User: The target is a CdiI immunity protein domain-containing protein from Burkholderiaceae.

Target sequence: MIDESEYPEFHVLFGAYLNQDSEYWGETVDEIVSCFKRDSSPEEIQATLAEIDKFKKETAENLDEIFSETYGFNFDPILWGYTTESFFEELRRLLRE

Starting antibody Fv, with heavy (HC) and light (LC) chains each numbered sequentially: VH: QVQLVQSGAEVKKPGASVKVSCKAFGYTFTNAFMHWVRQAPGQGLEWVGWILLIFGVARYAQKFQGRVTMTRDTSISTAYMELSRLRSDDTAVYYCARVEHPGGSRLESWGQGTMVTVSS VL: DIQMTQSPSSVSASVGDRVTIACQASQYIDINVNWYQQRPGKAPQLLIYKASNLASGVPSRFSGSGSGTDFTLTINSLQPEDFATYYCQQDYGRRPTFGGGTKLEIK

A model of the two together, with the target as the first chain:
């Protein structure tokens, strides 16, 4: 259903930042995403925002399931106090700051 | 702590391809970027690209777009760089290098280098 | 891509001297500069990251400074093992580029 090759910025975000070693970056999603932003160009930040919209559109009612299957080993929003939807809302807010 | 060991020297003719390997020994392989950097004889360092090992997503310098492919085999902790349609100015030492911390591009560990010579 | 202009291209100095190497970025990169030392026949080694932080095991005679577009590497009290080539490298975004290098030679 989803083509993972169309989500390169998500792969970087969940592969290198929001993952099992995230404590190198910080203790909260806010702190970790700040590091991702610091290491990203403005164009890469905009691409990440576009991937959020694309992922939500392509997964529709299966958002939680597909996110968990694709990135859940690296990052589980529930363990951080989010639903998948509220995590994407917070991520969008942090990236736009 | 992370040790990177690269494949041996290669001699190629123009138009051929070369595939250089870089095997990692150490704590973690998959949650890091592996960079490739080359250095022509007597010249400076030139970034070729990186691969994020856990997902295999790669990004290349514009100069190499369409000629380079970076892959990995996580089961043997090895990254690969393949460069096609070789020409004499591709003669260089090719290094793999990785970030010890996730993210960023500060290259903390370097392989020993692989000399690739392209001559007719 | 962000261009890194490094100067001088070479410098001759004596043991005990103080040497300063400059690097200029073609756009604002905050503190996102790393410095590398490369001895003849060896792979590069990280010296400085984020403009001013010493990498593990690097002697305190090395220091880095700068922000924005202008960065410097300073070596105080040169030692014989410091005769090498030095490269700056930007890591602003995930498309790094290197300066042209500065060869430090014994006088």
């Amino acid at each position: 259903m989803i083509d993972e090759s169309e989500y390169p910025e998500f792969h970087v975000l969940f592969g290198a930042y929001l993952n099992q070693d995230s404590e190198y970056w910080g203790e909260t999603v806010d702190e970790i995403v700040s590091c991702f932003k610091r290491d990203s160009s403005p164009e890469e930040i905009q691409a990440t925002l576009a991937e959020i919209d694309k992922f939500k559109k392509e997964t529709a009612e299966n958002l939680d399931e597909i996110f968990s299957e694709t990135y859940g080993f690296n990052f589980d929003p529930i363990l951080w106090g989010y639903t998948t939807e509220s995590f994407f809302e917070e991520l969008r807010r942090l990236l736009r700051e | 702590q992370v040790q990177l060991v690269q494949s041996g020297a290669e001699v190629k003719k123009p138009g051929a391809s070369v595939k250089v390997s870089c095997k990692a020994f150490g704590y973690t392989f998959t949650n890091a970027f592996m960079h490739w950097v080359r250095q022509a004889p007597g010249q400076g360092l030139e970034w070729v690209g990186w691969i994020l090992l856990i997902f295999g997503v790669a990004r290349y310098a514009q100069k190499f777009q369409g000629r380079v492919t970076m892959t990995r085999d996580t089961s043997i902790s090895t990254a690969y760089m393949e460069l096609s349609r070789l020409r004499s100015d591709d003669t260089a030492v090719y290094y793999c290098a990785r970030v010890e911390h996730p993210g960023g591009s500060r290259l903390e560990s370097w392989g020993q280098g692989t000399m690739v010579t392209v001559s007719s | 891509d962000i261009q890194m202009t490094q100067s001088p291209s070479s410098v001759s100095a004596s043991v005990g001297d103080r040497v300063t190497i400059a690097c200029q970025a073609s756009q604002y990169i905050d503190i996102n500069v790393n410095w590398y030392q490369q001895r003849p026949g060896k792979a590069p080694q990280l010296l400085i990251y984020k403009a001013s932080n010493l990498a593990s095991g690097v002697p305190s005679r090395f220091s880095g400074s700068g922000s924005g577009t202008d960065f410097t590497l300073t070596i105080n009290s040169l030692q014989p093992e410091d005769f090498a080539t030095y490269y700056c490298q930007q890591d602003y975004g995930r498309r790094p580029t290197f300066g042209g290098g500065t060869k430090l030679e014994i006088k």

Advisor: Every structure, gain, loss and unchanged result here is a computational estimate, not a measurement.

User: HC Leu52 rests against target Val12, and HC Pro102 against target Ala16, Tyr24 and Trp25. Would HC L52H+P102A make a poorer binder?

Advisor: Yes, a far poorer one is predicted. No reliable pose emerges. Lost nonpolar packing at either position could be responsible.

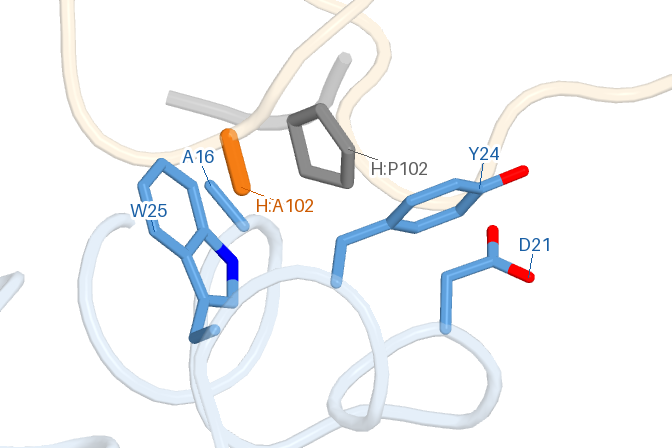
HC P102A overlaid on the reference pose near target Ala16, Tyr24 and Trp25, with the old side chain gray, the new orange and the target blue. Here and below, any dashes link polar atoms that lie close in one sampled model; the discussion ignores those that don't recur across predictions.

User: HC Phe33 contacts target Ala16, and LC Asn32 grazes target Arg38. Does HC F33L + LC N32L weaken or strengthen binding?

Advisor: Neither; predicted binding is steady. The pose shifts, and LC Leu32 meets target Tyr24, perhaps compensating as HC Leu33 loses contact.

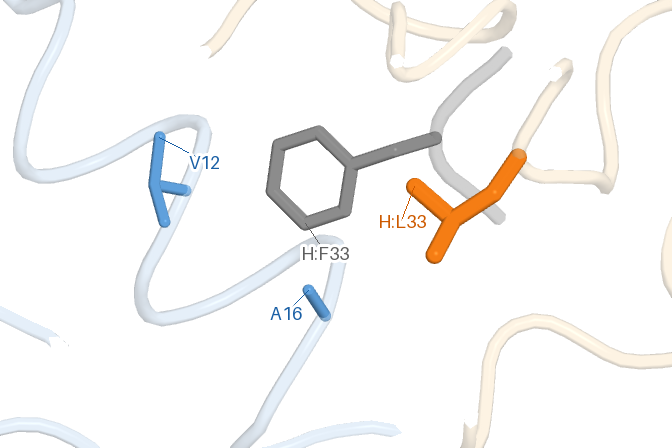
HC F33L near target Val12 and Ala16.

User: LC Gly93 hydrogen-bonds to target Asp39, backbone to backbone. After HC P102N + LC G93D, does binding go down?

Advisor: No, it is predicted to stay level. LC Asp93 loses that bond, but HC Asn102 hydrogen-bonds to target Asn19 and the Asp21 backbone, possibly balancing the loss.

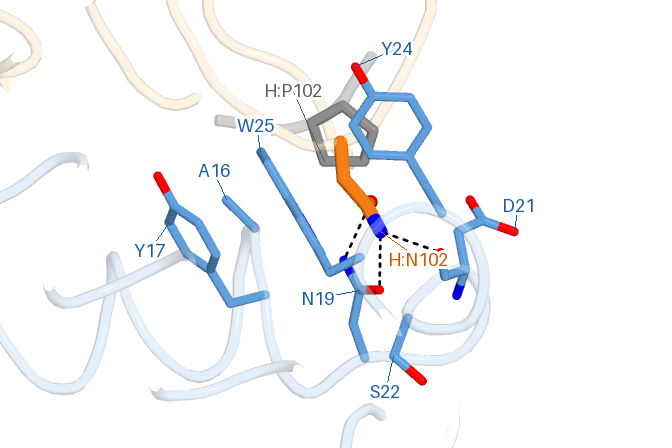
HC P102N near target Asn19, Asp21 and Tyr24.

User: HC Gly103 brushes target Ala16, Tyr17, Trp25 and Asp39. Does HC P102N+G103P still hold on as well?

Advisor: Yes, about as well, by prediction. HC Pro103 takes over the old proline's contacts with target Ala16, Tyr24 and Trp25, suggesting either position can supply the ring.

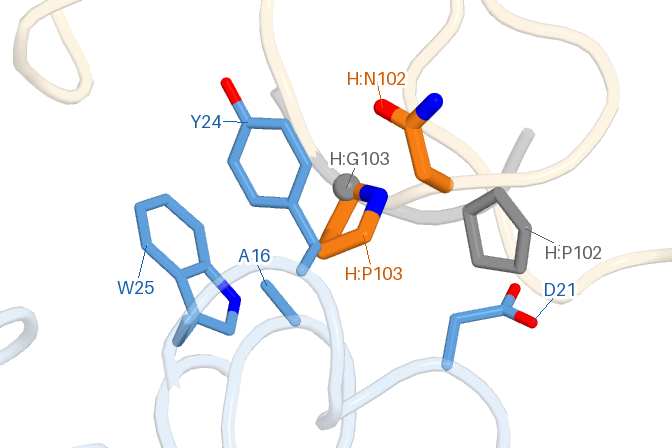
HC P102N+G103P near target Ala16, Tyr24 and Trp25.

User: HC F33N + LC G93M replaces the partners of target Ala16 and Asp39. Is the association less stable?

Advisor: No, computed stability is similar. In a shifted pose, HC Asn33 loses contact while LC Met93 lies against target Arg38 and Asp39, perhaps an even trade.

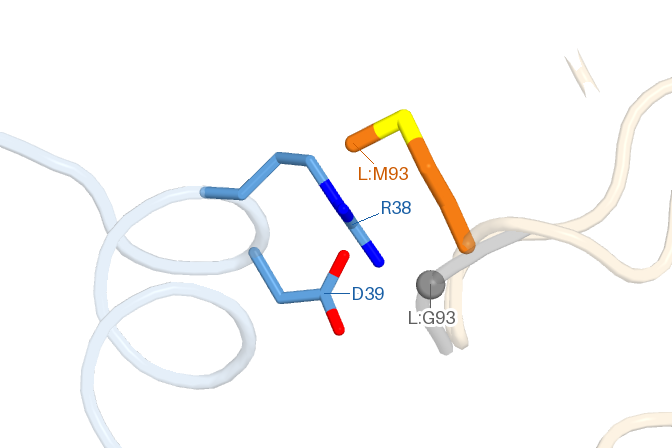
LC G93M near target Arg38 and Asp39.

User: HC Arg106 has no lasting target contact. Will binding be less tight after HC R106L?

Advisor: No, it is expected to be about equally tight. Leucine makes no lasting contact either, which probably explains it.

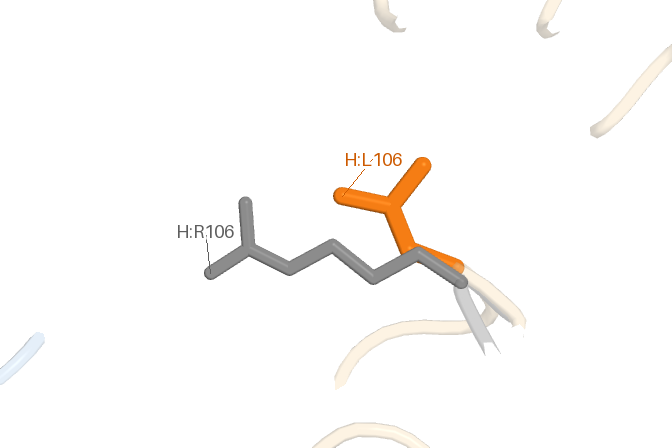
HC R106L, with no target residue close enough to draw.

User: LC Arg94 forms salt bridges with target Glu9 and Glu44, touches Val12 and hydrogen-bonds to Ser40. Suppose HC F33V + LC R94W were present. Would binding be poorer?

Advisor: No, about as good in the prediction. The pose shifts and HC Val33 loses contact. LC Trp94 settles against target Ala16, Tyr17 and Trp25, where aromatic packing may offset the lost salt bridges.

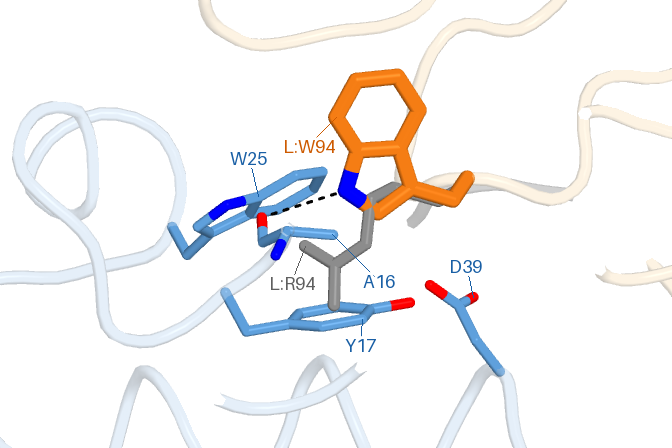
LC R94W near target Ala16, Tyr17 and Trp25.

User: HC Phe55 nestles against target His11, Gly15 and Tyr71. Does HC F55L weaken or strengthen binding?

Advisor: It greatly weakens predicted binding, leaving no dependable pose. Leucine is also hydrophobic, so this site probably needs the ring's size and flatness.

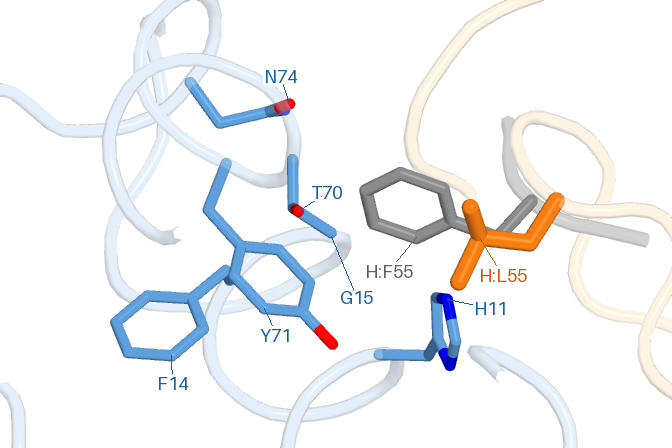
HC F55L overlaid on the reference pose near target His11, Gly15 and Tyr71.

User: HC F55S + LC R94K replaces that ring and the salt-bridging arginine. Does binding go down?

Advisor: Yes, predicted binding drops, and the pose is uncertain. Losing the ring is a plausible cause, though this trial cannot separate the replacements.

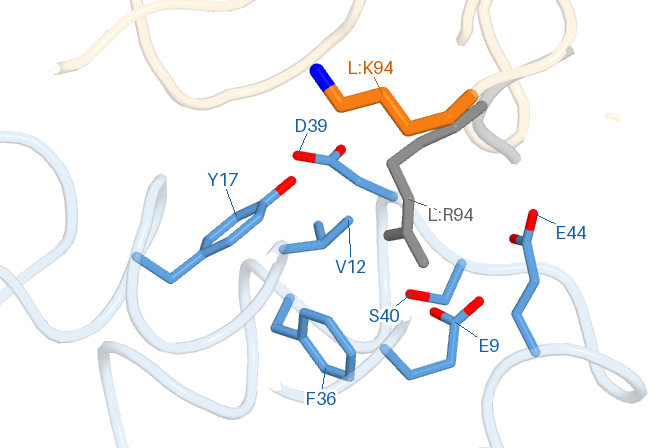
LC R94K overlaid on the reference pose near target Glu9 and Glu44.

User: LC Ala51 makes no consistent target contact. Does LC A51T hold on as well?

Advisor: Yes, the modelled hold is similar, probably because threonine also stays out of the interface.

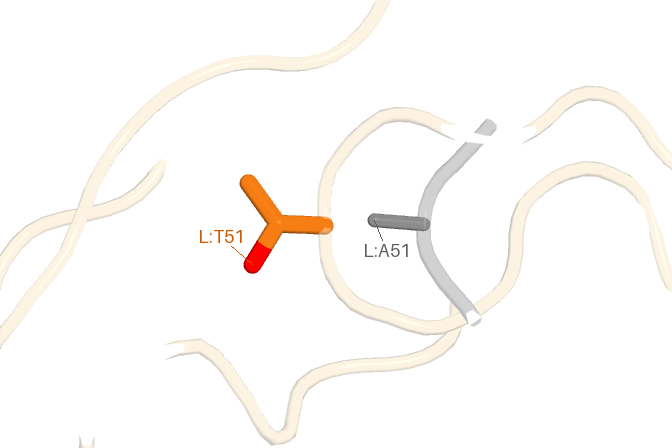
LC A51T, with no target residue close enough to draw.

User: HC L52N + LC R94W changes two residues touching target Val12. Is the association less stable?

Advisor: Yes, far less stable by prediction, with no trustworthy pose. LC Trp94 is tolerated alongside HC F33V, so suspicion falls on making HC Leu52 polar.

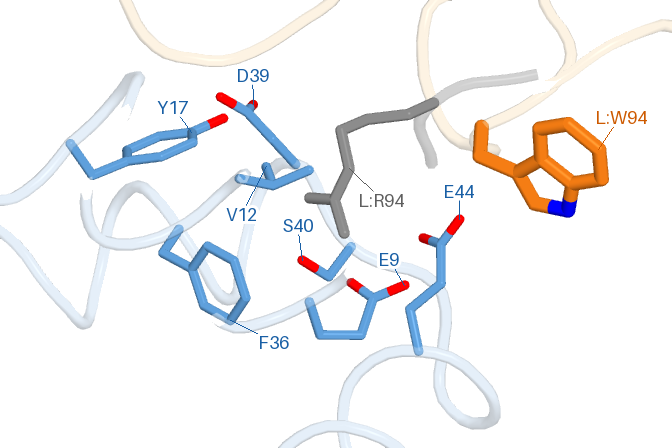
LC R94W overlaid on the reference pose near target Glu9, Val12 and Glu44.

User: Neither HC Ser105 nor LC Tyr92 consistently touches the target. Will it be bound less tightly after HC S105E + LC Y92R?

Advisor: No, more tightly, as predicted, and this replaces the starting design as the reference for further trials. LC Arg92 grazes target Arg38 and Asp39, while HC Glu105 has no steady partner. LC Arg94 gains a hydrogen bond to target Tyr17 and packing against Asp39, so the benefit may be indirect.

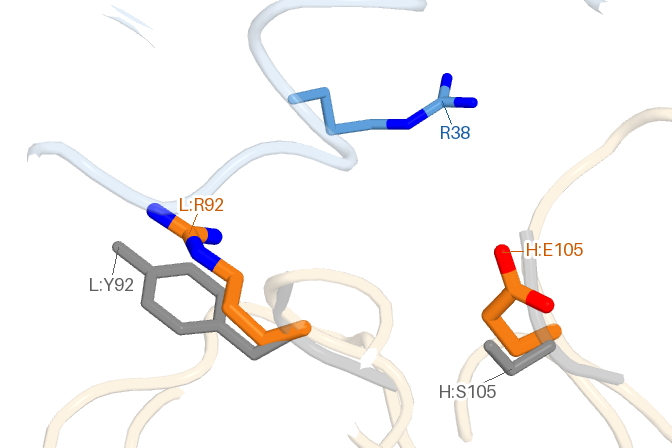
HC S105E + LC Y92R with target Arg38.

User: In this reference, HC Arg106 hydrogen-bonds to target Tyr24. Would HC R106L make a poorer binder here?

Advisor: No, a better one is predicted, and it becomes the reference. The leucine has no lasting contact, but LC Lys50 leaves the like-charged target Arg38 and engages Tyr24. Reduced repulsion may help. The same replacement is neutral in the starting design, so context appears to matter.

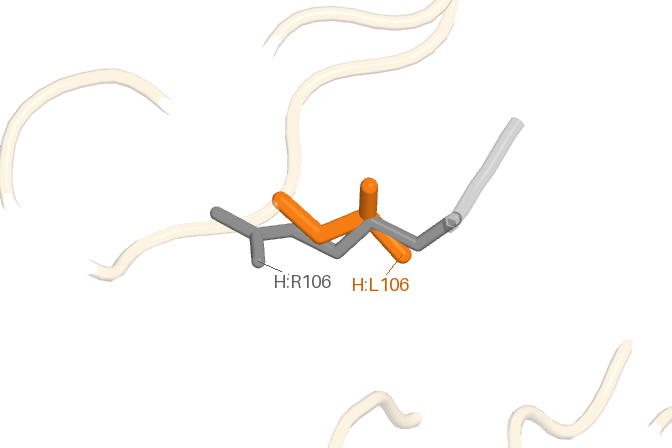
HC R106L, with no target residue close enough to draw.

User: HC Arg59 pairs with target Glu9, and LC Arg94 contacts target Val12, Tyr17, Asp39, Ser40 and Glu44. Does HC R59K + LC R94Y weaken or strengthen binding?

Advisor: Neither; computed binding is steady, and the reference stands. LC Tyr94 touches only target Ser40, but HC Lys59 bridges both glutamates, probably preserving the charge pairing.

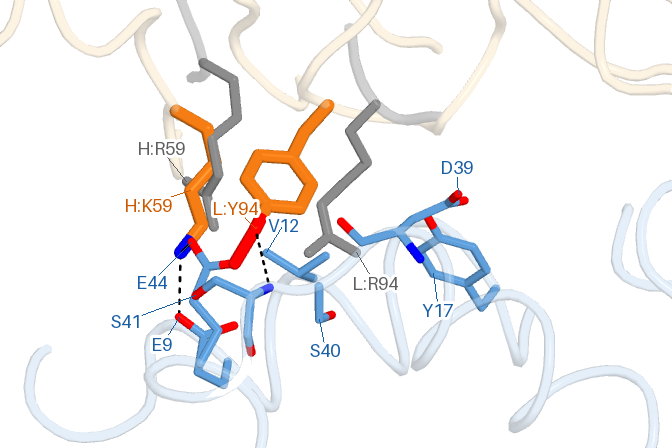
HC R59K + LC R94Y near target Glu9, Ser40 and Glu44.

User: HC Leu107 and LC Asn32 lack steady target contacts here. After HC L107R + LC N32L, does binding go down?

Advisor: No, predicted binding goes up, and both join the reference. LC Leu32 leans on target Arg38, plausibly along its nonpolar stem, and HC His101 gains contact with target Trp25. HC Arg107 has no steady partner, but an indirect contribution remains possible.

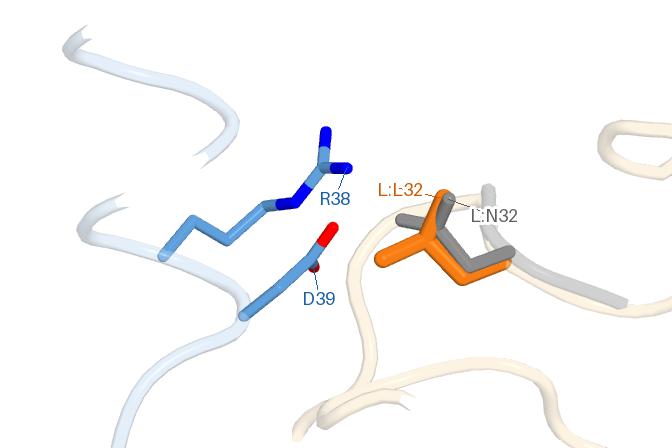
LC N32L near target Arg38 and Asp39.

User: HC Trp50 skims target Val12, and LC Leu32 touches target Arg38. Does HC W50P + LC L32N hold on as well?

Advisor: No, its predicted hold is far weaker. Neither new residue keeps contact, and HC Leu52 and HC Phe55 lose some packing. Proline may distort the strand leading to them, although losing the leucine could also matter.

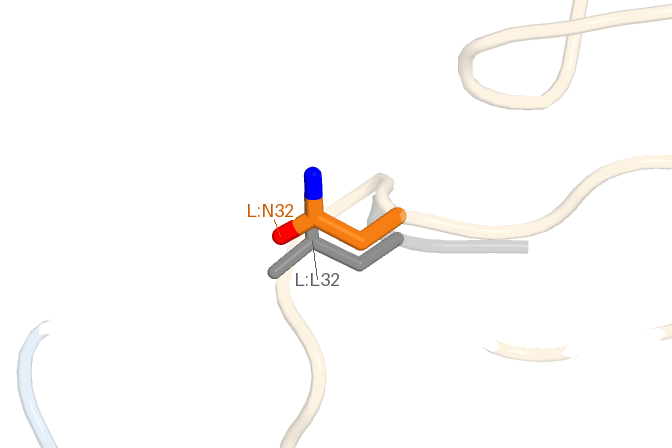
LC L32N, with no target residue close enough to draw.

User: HC Glu105 lightly touches target Tyr24. Does HC E105G make the association less stable?

Advisor: Yes, modelled stability falls. Glycine has no steady contact, LC Leu32 leaves target Arg38, and LC Lys50 loses its bond to the target Tyr24 backbone. A more flexible loop may unsettle these contacts.

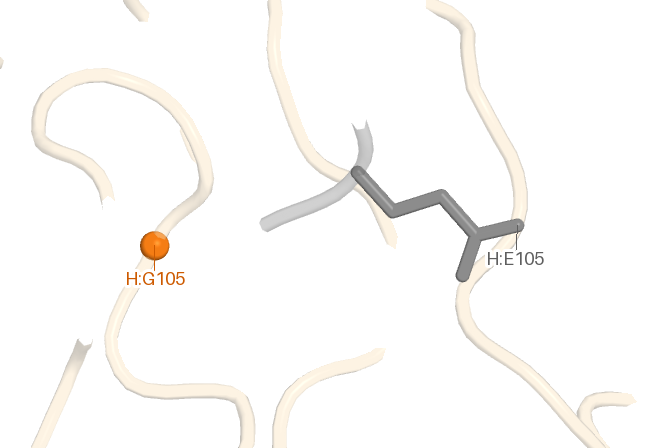
HC E105G, with no target residue close enough to draw.

User: Which design is best overall?

Advisor: The one carrying HC S105E+R106L+L107R and LC N32L+Y92R, predicted to bind far better than the start.

Final sequence: VH: QVQLVQSGAEVKKPGASVKVSCKAFGYTFTNAFMHWVRQAPGQGLEWVGWILLIFGVARYAQKFQGRVTMTRDTSISTAYMELSRLRSDDTAVYYCARVEHPGGELRESWGQGTMVTVSS VL: DIQMTQSPSSVSASVGDRVTIACQASQYIDILVNWYQQRPGKAPQLLIYKASNLASGVPSRFSGSGSGTDFTLTINSLQPEDFATYYCQQDRGRRPTFGGGTKLEIK

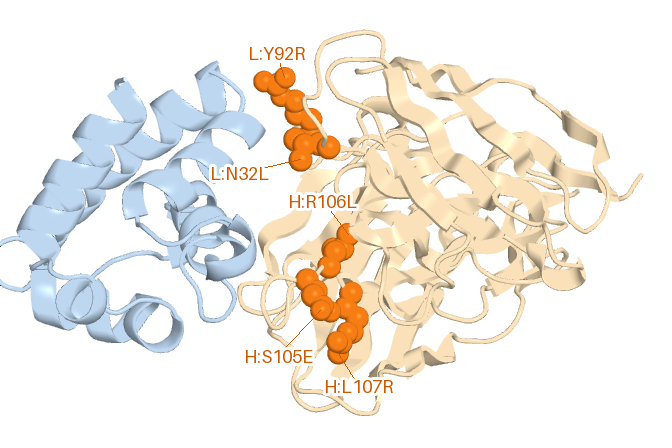
The final complex, with the target pale blue, the binder pale orange and changed side chains as orange spheres.

User: What does this target want from a binder?

Advisor: The predictions favor an aromatic ring at HC 55 against target His11, Gly15 and Tyr71, probably supported by a nonpolar HC Leu52 and by HC Trp50. They also favor positive charge facing target Glu9 and Glu44, supplied by HC Arg59 and LC Arg94, though the latter is replaceable in some combinations.

The preferred design places leucine at LC 32 against target Arg38, with LC Lys50 and HC His101 at target Tyr24. Glutamate at HC 105 and leucine at HC 106 seem to help indirectly, while HC 33 and LC 93 tolerate variety.

Avoid smaller, nonaromatic residues at HC 55, glycine at HC 105 and, judging only from paired replacements, polar residues at HC 52 or proline at HC 50.